Client: The target is the leucine-responsive regulatory protein from Rhodobacterales, with this sequence: MNLDRTDKAILTHLQKDARLLNKQLAAEVGLAPSSCHERVKRLWSREVITGTTTVIDPKSIGFTLGAVIFANISKDGQISNDRLMDDLIAAPEIQNIYLVTGKYDVVISMIARDMDHLKSAVYNALTLNREIVSFETSIVYDQRRDGSLPIG

The starting minibinder is: GMSEEEVEEVYDILEMIVAVISYALEKGYSAERIKRRARRAAGMNPRLAELVDRLFELFDGDAEKVYEFLKPLAKEYERRLEAMRR

Consultant: None of these binders has been made or tested, so every structure and every effect on binding is a prediction.

Client: What does R33→N do to the binder?

Consultant: It underperforms the starting design in silico. R33, on binder helix 2, forms a salt bridge with the target's E47, and the variant has no dependable docked position. Asparagine is shorter and uncharged, so it probably cannot replace that pairing. The starting design remains the parent, the best so far.

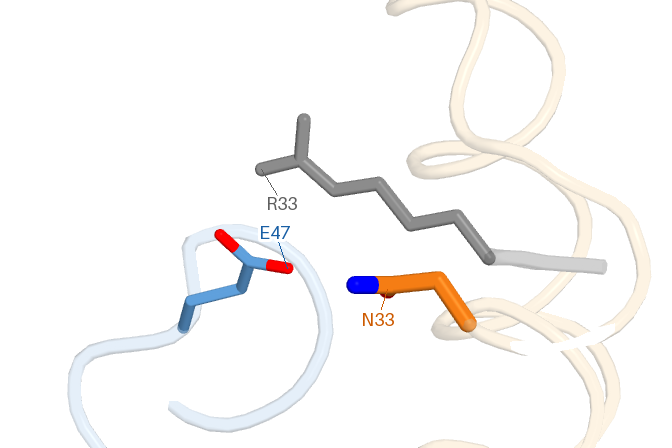
R33→N beside the target's E47, with the old side chain in gray, the new one in orange and target residues in blue. The close-ups each come from a single predicted structure, whose polar contacts are dashed; the description keeps to bonds found in a majority of the models.

Client: How about E8→D + D12→E + R33→G + R40→I?

Consultant: The set underperforms in silico, and its placement is uncertain. In the parent, E8 has no steady contact, D12 hydrogen-bonds to and rests against the target's H37, and R40 grazes the target's W44 and T50. Glycine at 33 removes the charge that pairs with E47 and tends to loosen a helix. That makes it a suspect, but the mutations cannot be judged separately.

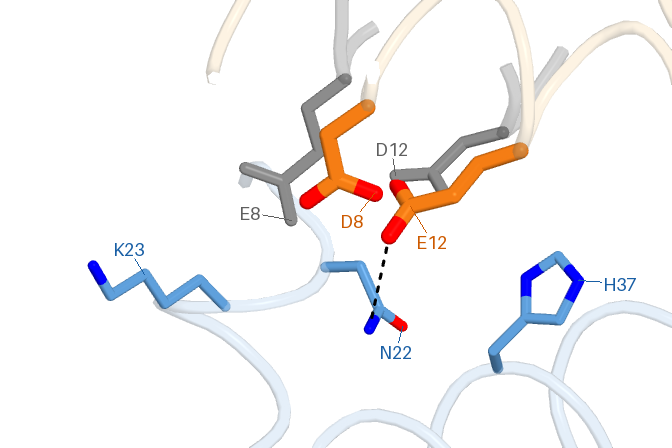
D12→E and E8→D, shown with target residues N22, K23 and H37.

Client: And V20→L, on helix 1?

Consultant: Leucine underperforms valine in silico. V20 packs against the target's W44, whereas the variant cannot be placed with confidence. Both side chains are hydrophobic, so the likely issue is shape: leucine reaches farther and may not fit against the tryptophan ring.

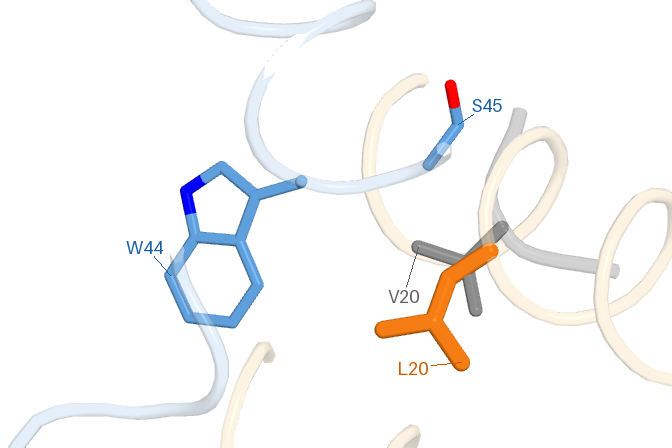
V20→L with the target's W44 and S45.

Client: What comes of E15→D + R37→Y + R40→Q + A41→F?

Consultant: In silico, this combination underperforms, with no reliable binding arrangement. The parent's E15 lies against the target's H37 and forms a salt bridge with its K41. Binder R37 packs and pairs with E47, R40 only brushes the target, and A41 sits against W44. Losing the charge at 37 or crowding W44 with phenylalanine could each hurt, but neither is isolated here.

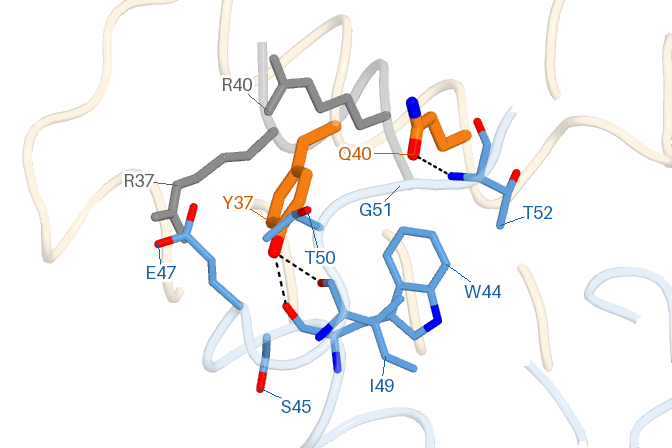
R37→Y and R40→Q near target residues W44, E47, T50 and G51.

Client: Take E4→Y + Y23→L + R33→F + G43→P.

Consultant: It underperforms by a wide margin in silico, and where it would sit is unclear. E4 and G43 have no steady target contact in the parent, but Y23 lies across the target's S45 and R46, and R33 pairs with E47. The set gives up an aromatic ring and a positive charge at those sites, while proline may distort helix 2. Any of these could contribute.

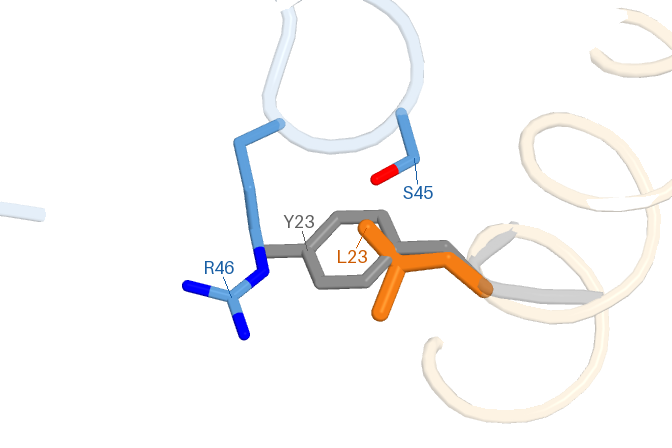
Y23→L with the target's S45 and R46, the variant laid onto the parent's pose.

Client: What happens with M16→I?

Consultant: It strongly outperforms the parent in silico and becomes the new parent. M16, on helix 1, packs against the target's W44. Isoleucine keeps that contact and also meets the target's K41. Its branched, less flexible side chain plausibly fits better between the tryptophan ring and the lysine's hydrocarbon stem.

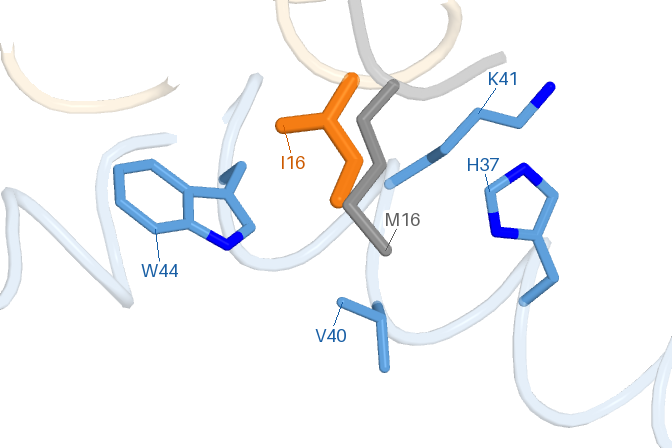
M16→I among target residues H37, V40, K41 and W44.

Client: How does R36→H fare on that parent?

Consultant: It comes out level in silico, so the parent stays. R36, on helix 2, only skims the target's D86, and histidine makes no steady contact. Nearby, binder R40 gains a hydrogen bond to the backbone of the target's T50. Position 36 appears to contribute little here.

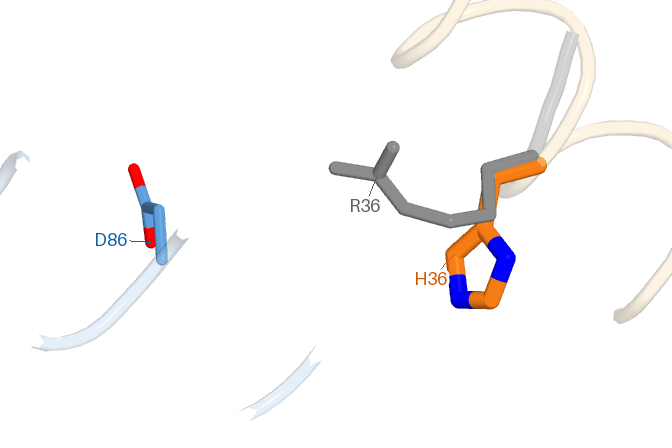
R36→H and the target's D86.

Client: What about M44→L, in the binder's loop after helix 2?

Consultant: The two perform about equally in silico. Methionine has no steady contact in this parent, and leucine just brushes the target's A18, R19 and T52. Such glancing contact probably buries too little surface to matter, and methionine is kept.

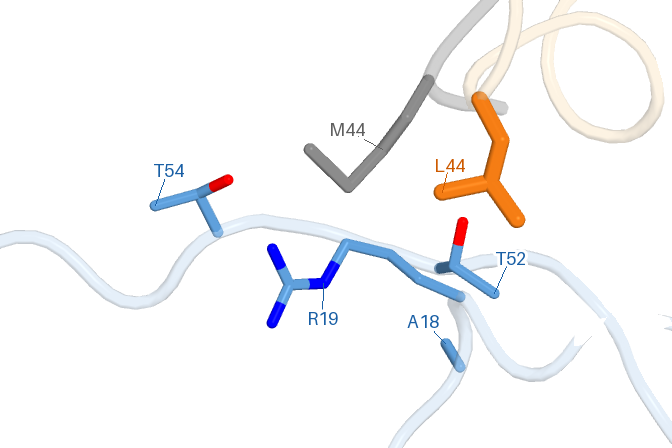
M44→L near target residues A18, R19, T52 and T54.

Client: And R37→D?

Consultant: That mutation underperforms severely in silico. Binder R37 packs against the target's E47, forms a salt bridge with it and hydrogen-bonds to the backbone of W44. Aspartate loses all of this and puts a negative charge near E47, likely turning attraction into repulsion. Elsewhere, E15 comes to rest on the target's H37, while I16 loses its packing on K41.

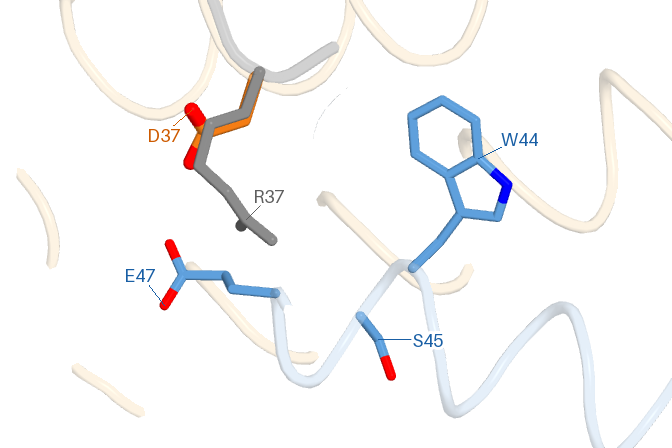
R37→D with the target's W44, S45 and E47.

Client: How does E15→Y compare, on helix 1?

Consultant: Tyrosine falls far short, underperforming the parent in silico. It trades the salt bridge with the target's K41 for packing against H37 and K41. Binder Y11 also meets H37, but I16 no longer packs on K41. The large ring may push the interface out of its preferred fit, so added packing need not mean a better design.

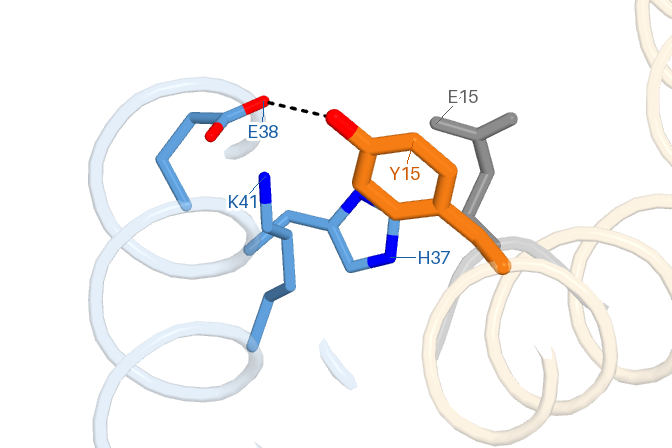
E15→Y beside target residues H37, E38 and K41.

Client: What does A41→G do?

Consultant: It underperforms in silico. The methyl group of binder A41 packs on the target's W44, which glycine hardly reaches. D12 gains a hydrogen bond to the target's H37 and E15 packs there, but I16 again loses K41. The alanine probably helps both by filling a small space and by steadying helix 2.

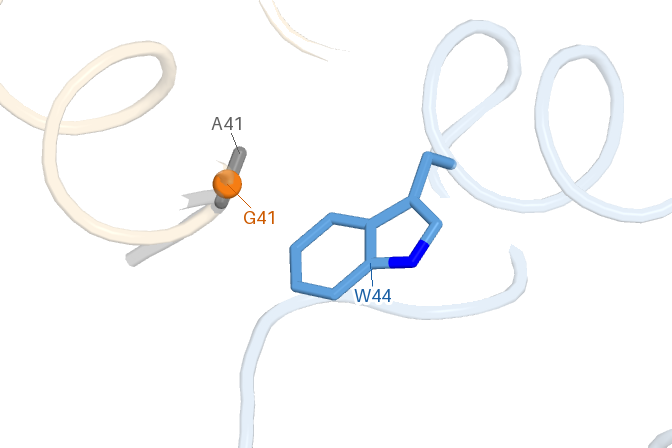
A41→G and the target's W44.

Client: Suppose the mutation is R40→K.

Consultant: There is no real change in silico. Arginine lightly touches the target's W44 and T50, while lysine packs against G51. Both are long, flexible and positive, and the shifted contact brings no evident advantage, so the parent keeps arginine.

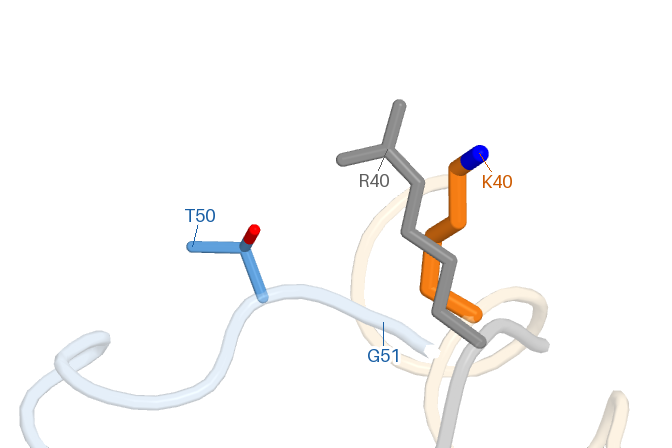
R40→K with target residues T50 and G51.

Client: And I34→T, also on helix 2?

Consultant: It matches the parent in silico and is not carried forward. Neither side chain has steady contact with the target, which may be why the more polar one is tolerated. Binder E5 picks up packing on the target's L21, with no apparent benefit.

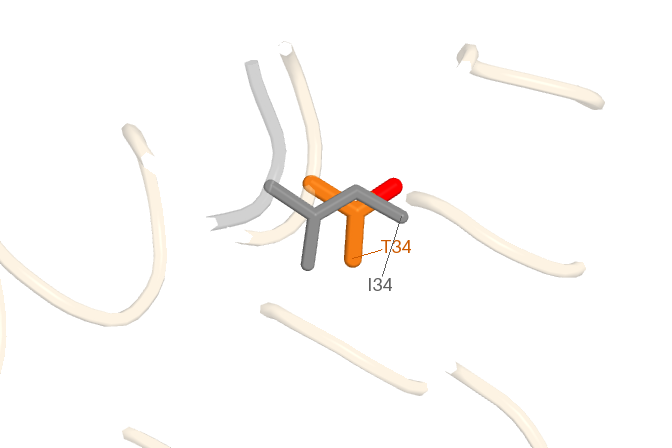
I34→T, with no target residue close enough to be drawn.

Client: What is the result of D12→Y?

Consultant: This variant outperforms in silico and takes over as parent. D12, on helix 1, packs against the target's H37. Tyrosine does so too and extends to the target's N22, while binder E15 gains a hydrogen bond to H37. The broad ring seems to cover surface that the short aspartate cannot reach.

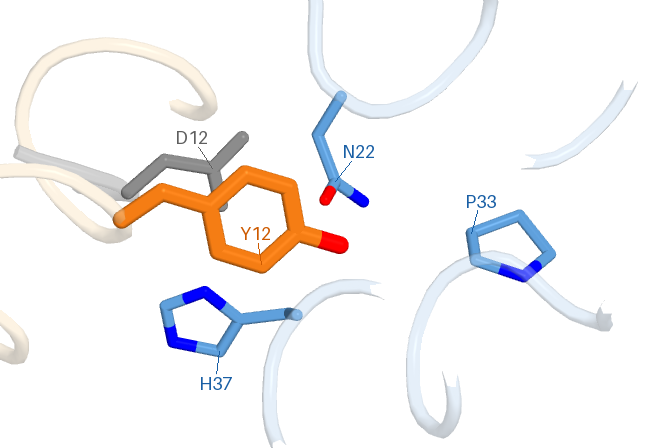
D12→Y among the target's N22, P33 and H37.

Client: How about R40→N?

Consultant: In silico it is a draw, and the parent is unchanged. R40 now packs against the target's G51, and asparagine instead hydrogen-bonds to the backbone of T50. A neutral amide suits exposed loop backbone, so a positive charge seems unnecessary here.

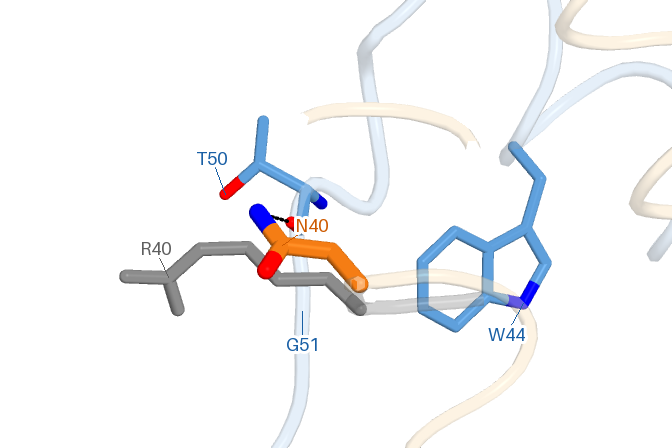
R40→N near target residues W44, T50 and G51.

Client: What follows from E15→G?

Consultant: It holds even with the parent in silico, so glutamate stays. E15 hydrogen-bonds to the target's H37 and pairs with K41, but also lies near the negative E38. Glycine gives up both the attractions and the repulsion, scarcely touching H37 and K41. Meanwhile Y12 gains a backbone hydrogen bond with H37, I16 packs on the target's V40, and binder E78 comes close to the like-charged E38. These changes may cancel. Although the parents differ, this suggests that tyrosine's trouble at 15 comes more from bulk than from the lost salt bridge.

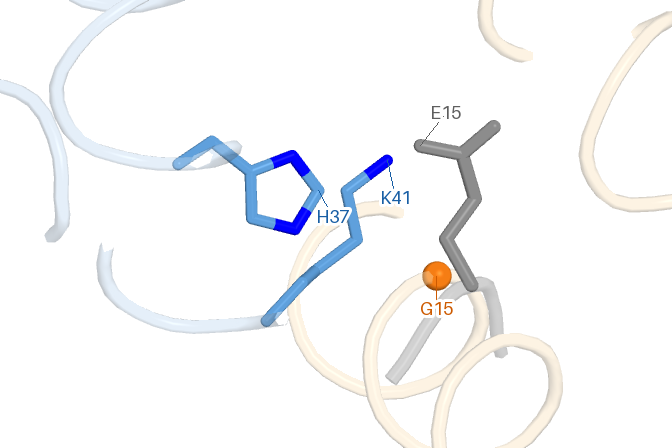
E15→G with the target's H37 and K41.

Client: What about E15→D + E32→A + R40→N + A63→P?

Consultant: Together they outperform the parent in silico, and the whole set is carried forward. D15 keeps the hydrogen bond to the target's H37 and the salt bridge with K41, and adds packing on K41, though it is still near E38. N40 retains arginine's packing on G51 and hydrogen-bonds to the T50 backbone. Positions 32 and 63 have no steady target contact before or after. R40→N alone makes no difference and the others are not isolated, so no single mutation earns the credit.

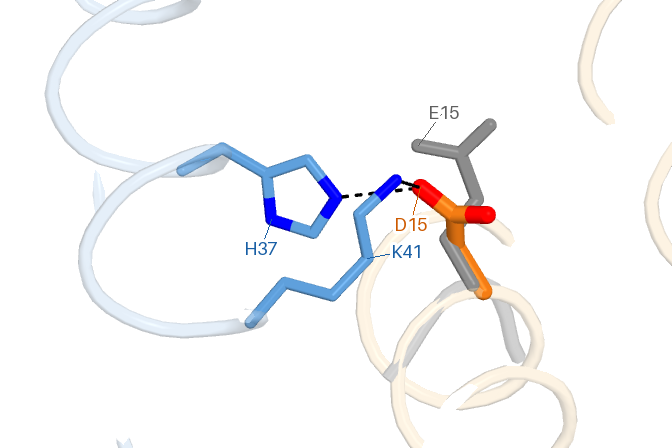
E15→D beside the target's H37 and K41.

Client: And M44→Q + N45→D + L58→E + E64→R?

Consultant: The result is on a par with the parent in silico, and the parent is retained. Binder M44 here packs on the target's A18 and R19, whereas glutamine lies against the target's W44. N40 loses its packing on G51. Positions 45, 58 and 64 make no steady contact in either design, so their new charges probably have little direct effect on the interface.

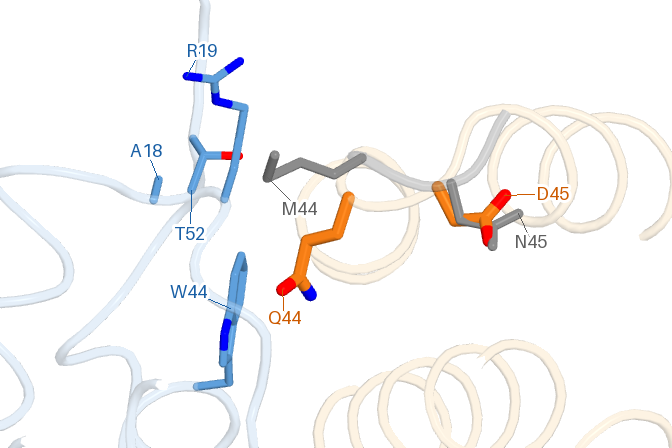
M44→Q and N45→D with target residues A18, R19, W44 and T52.

Client: Which design is best overall?

Consultant: The one carrying D12→Y + E15→D + M16→I + E32→A + R40→N + A63→P. It far outperforms the starting design in silico, and its interface is predicted with confidence. Its sequence is: GMSEEEVEEVYYILDIIVAVISYALEKGYSAARIKRRARNAAGMNPRLAELVDRLFELFDGDPEKVYEFLKPLAKEYERRLEAMRR

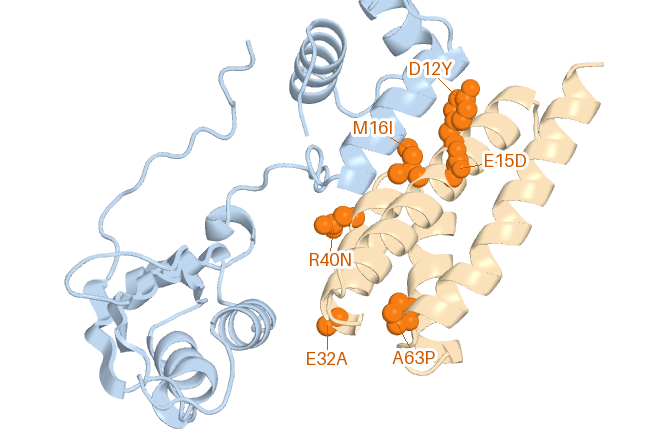
The final complex, with the target in pale blue, the binder in pale orange and side chains that differ from the start as orange spheres.

Client: So what does this target want from a binder?

Consultant: The predictions favor closely fitted hydrophobic side chains around the target's W44: isoleucine at binder position 16, valine at 20 and alanine at 41. A19 and I16 also cover the target's K41. Size matters in both directions, since leucine at 20 and glycine at 41 each underperform.

Beside that core, they favor arginines at binder positions 33 and 37 facing the target's E47, which Y29 also hydrogen-bonds to. Tyrosine at 12 suits the target's N22 and H37, and Y23 covers S45 and R46, though its own contribution is never isolated. Position 15 accepts an acidic residue pairing with K41, or even glycine.

The edges are more forgiving. Binder position 40 takes arginine, lysine or asparagine, and 44 tolerates substitution. R36 pairs with the target's D86 in the final design, but is replaceable in an earlier parent. The main things the predictions argue against are removing or reversing the positive charges facing E47, placing a bulky ring at 15, and disturbing the fit around W44.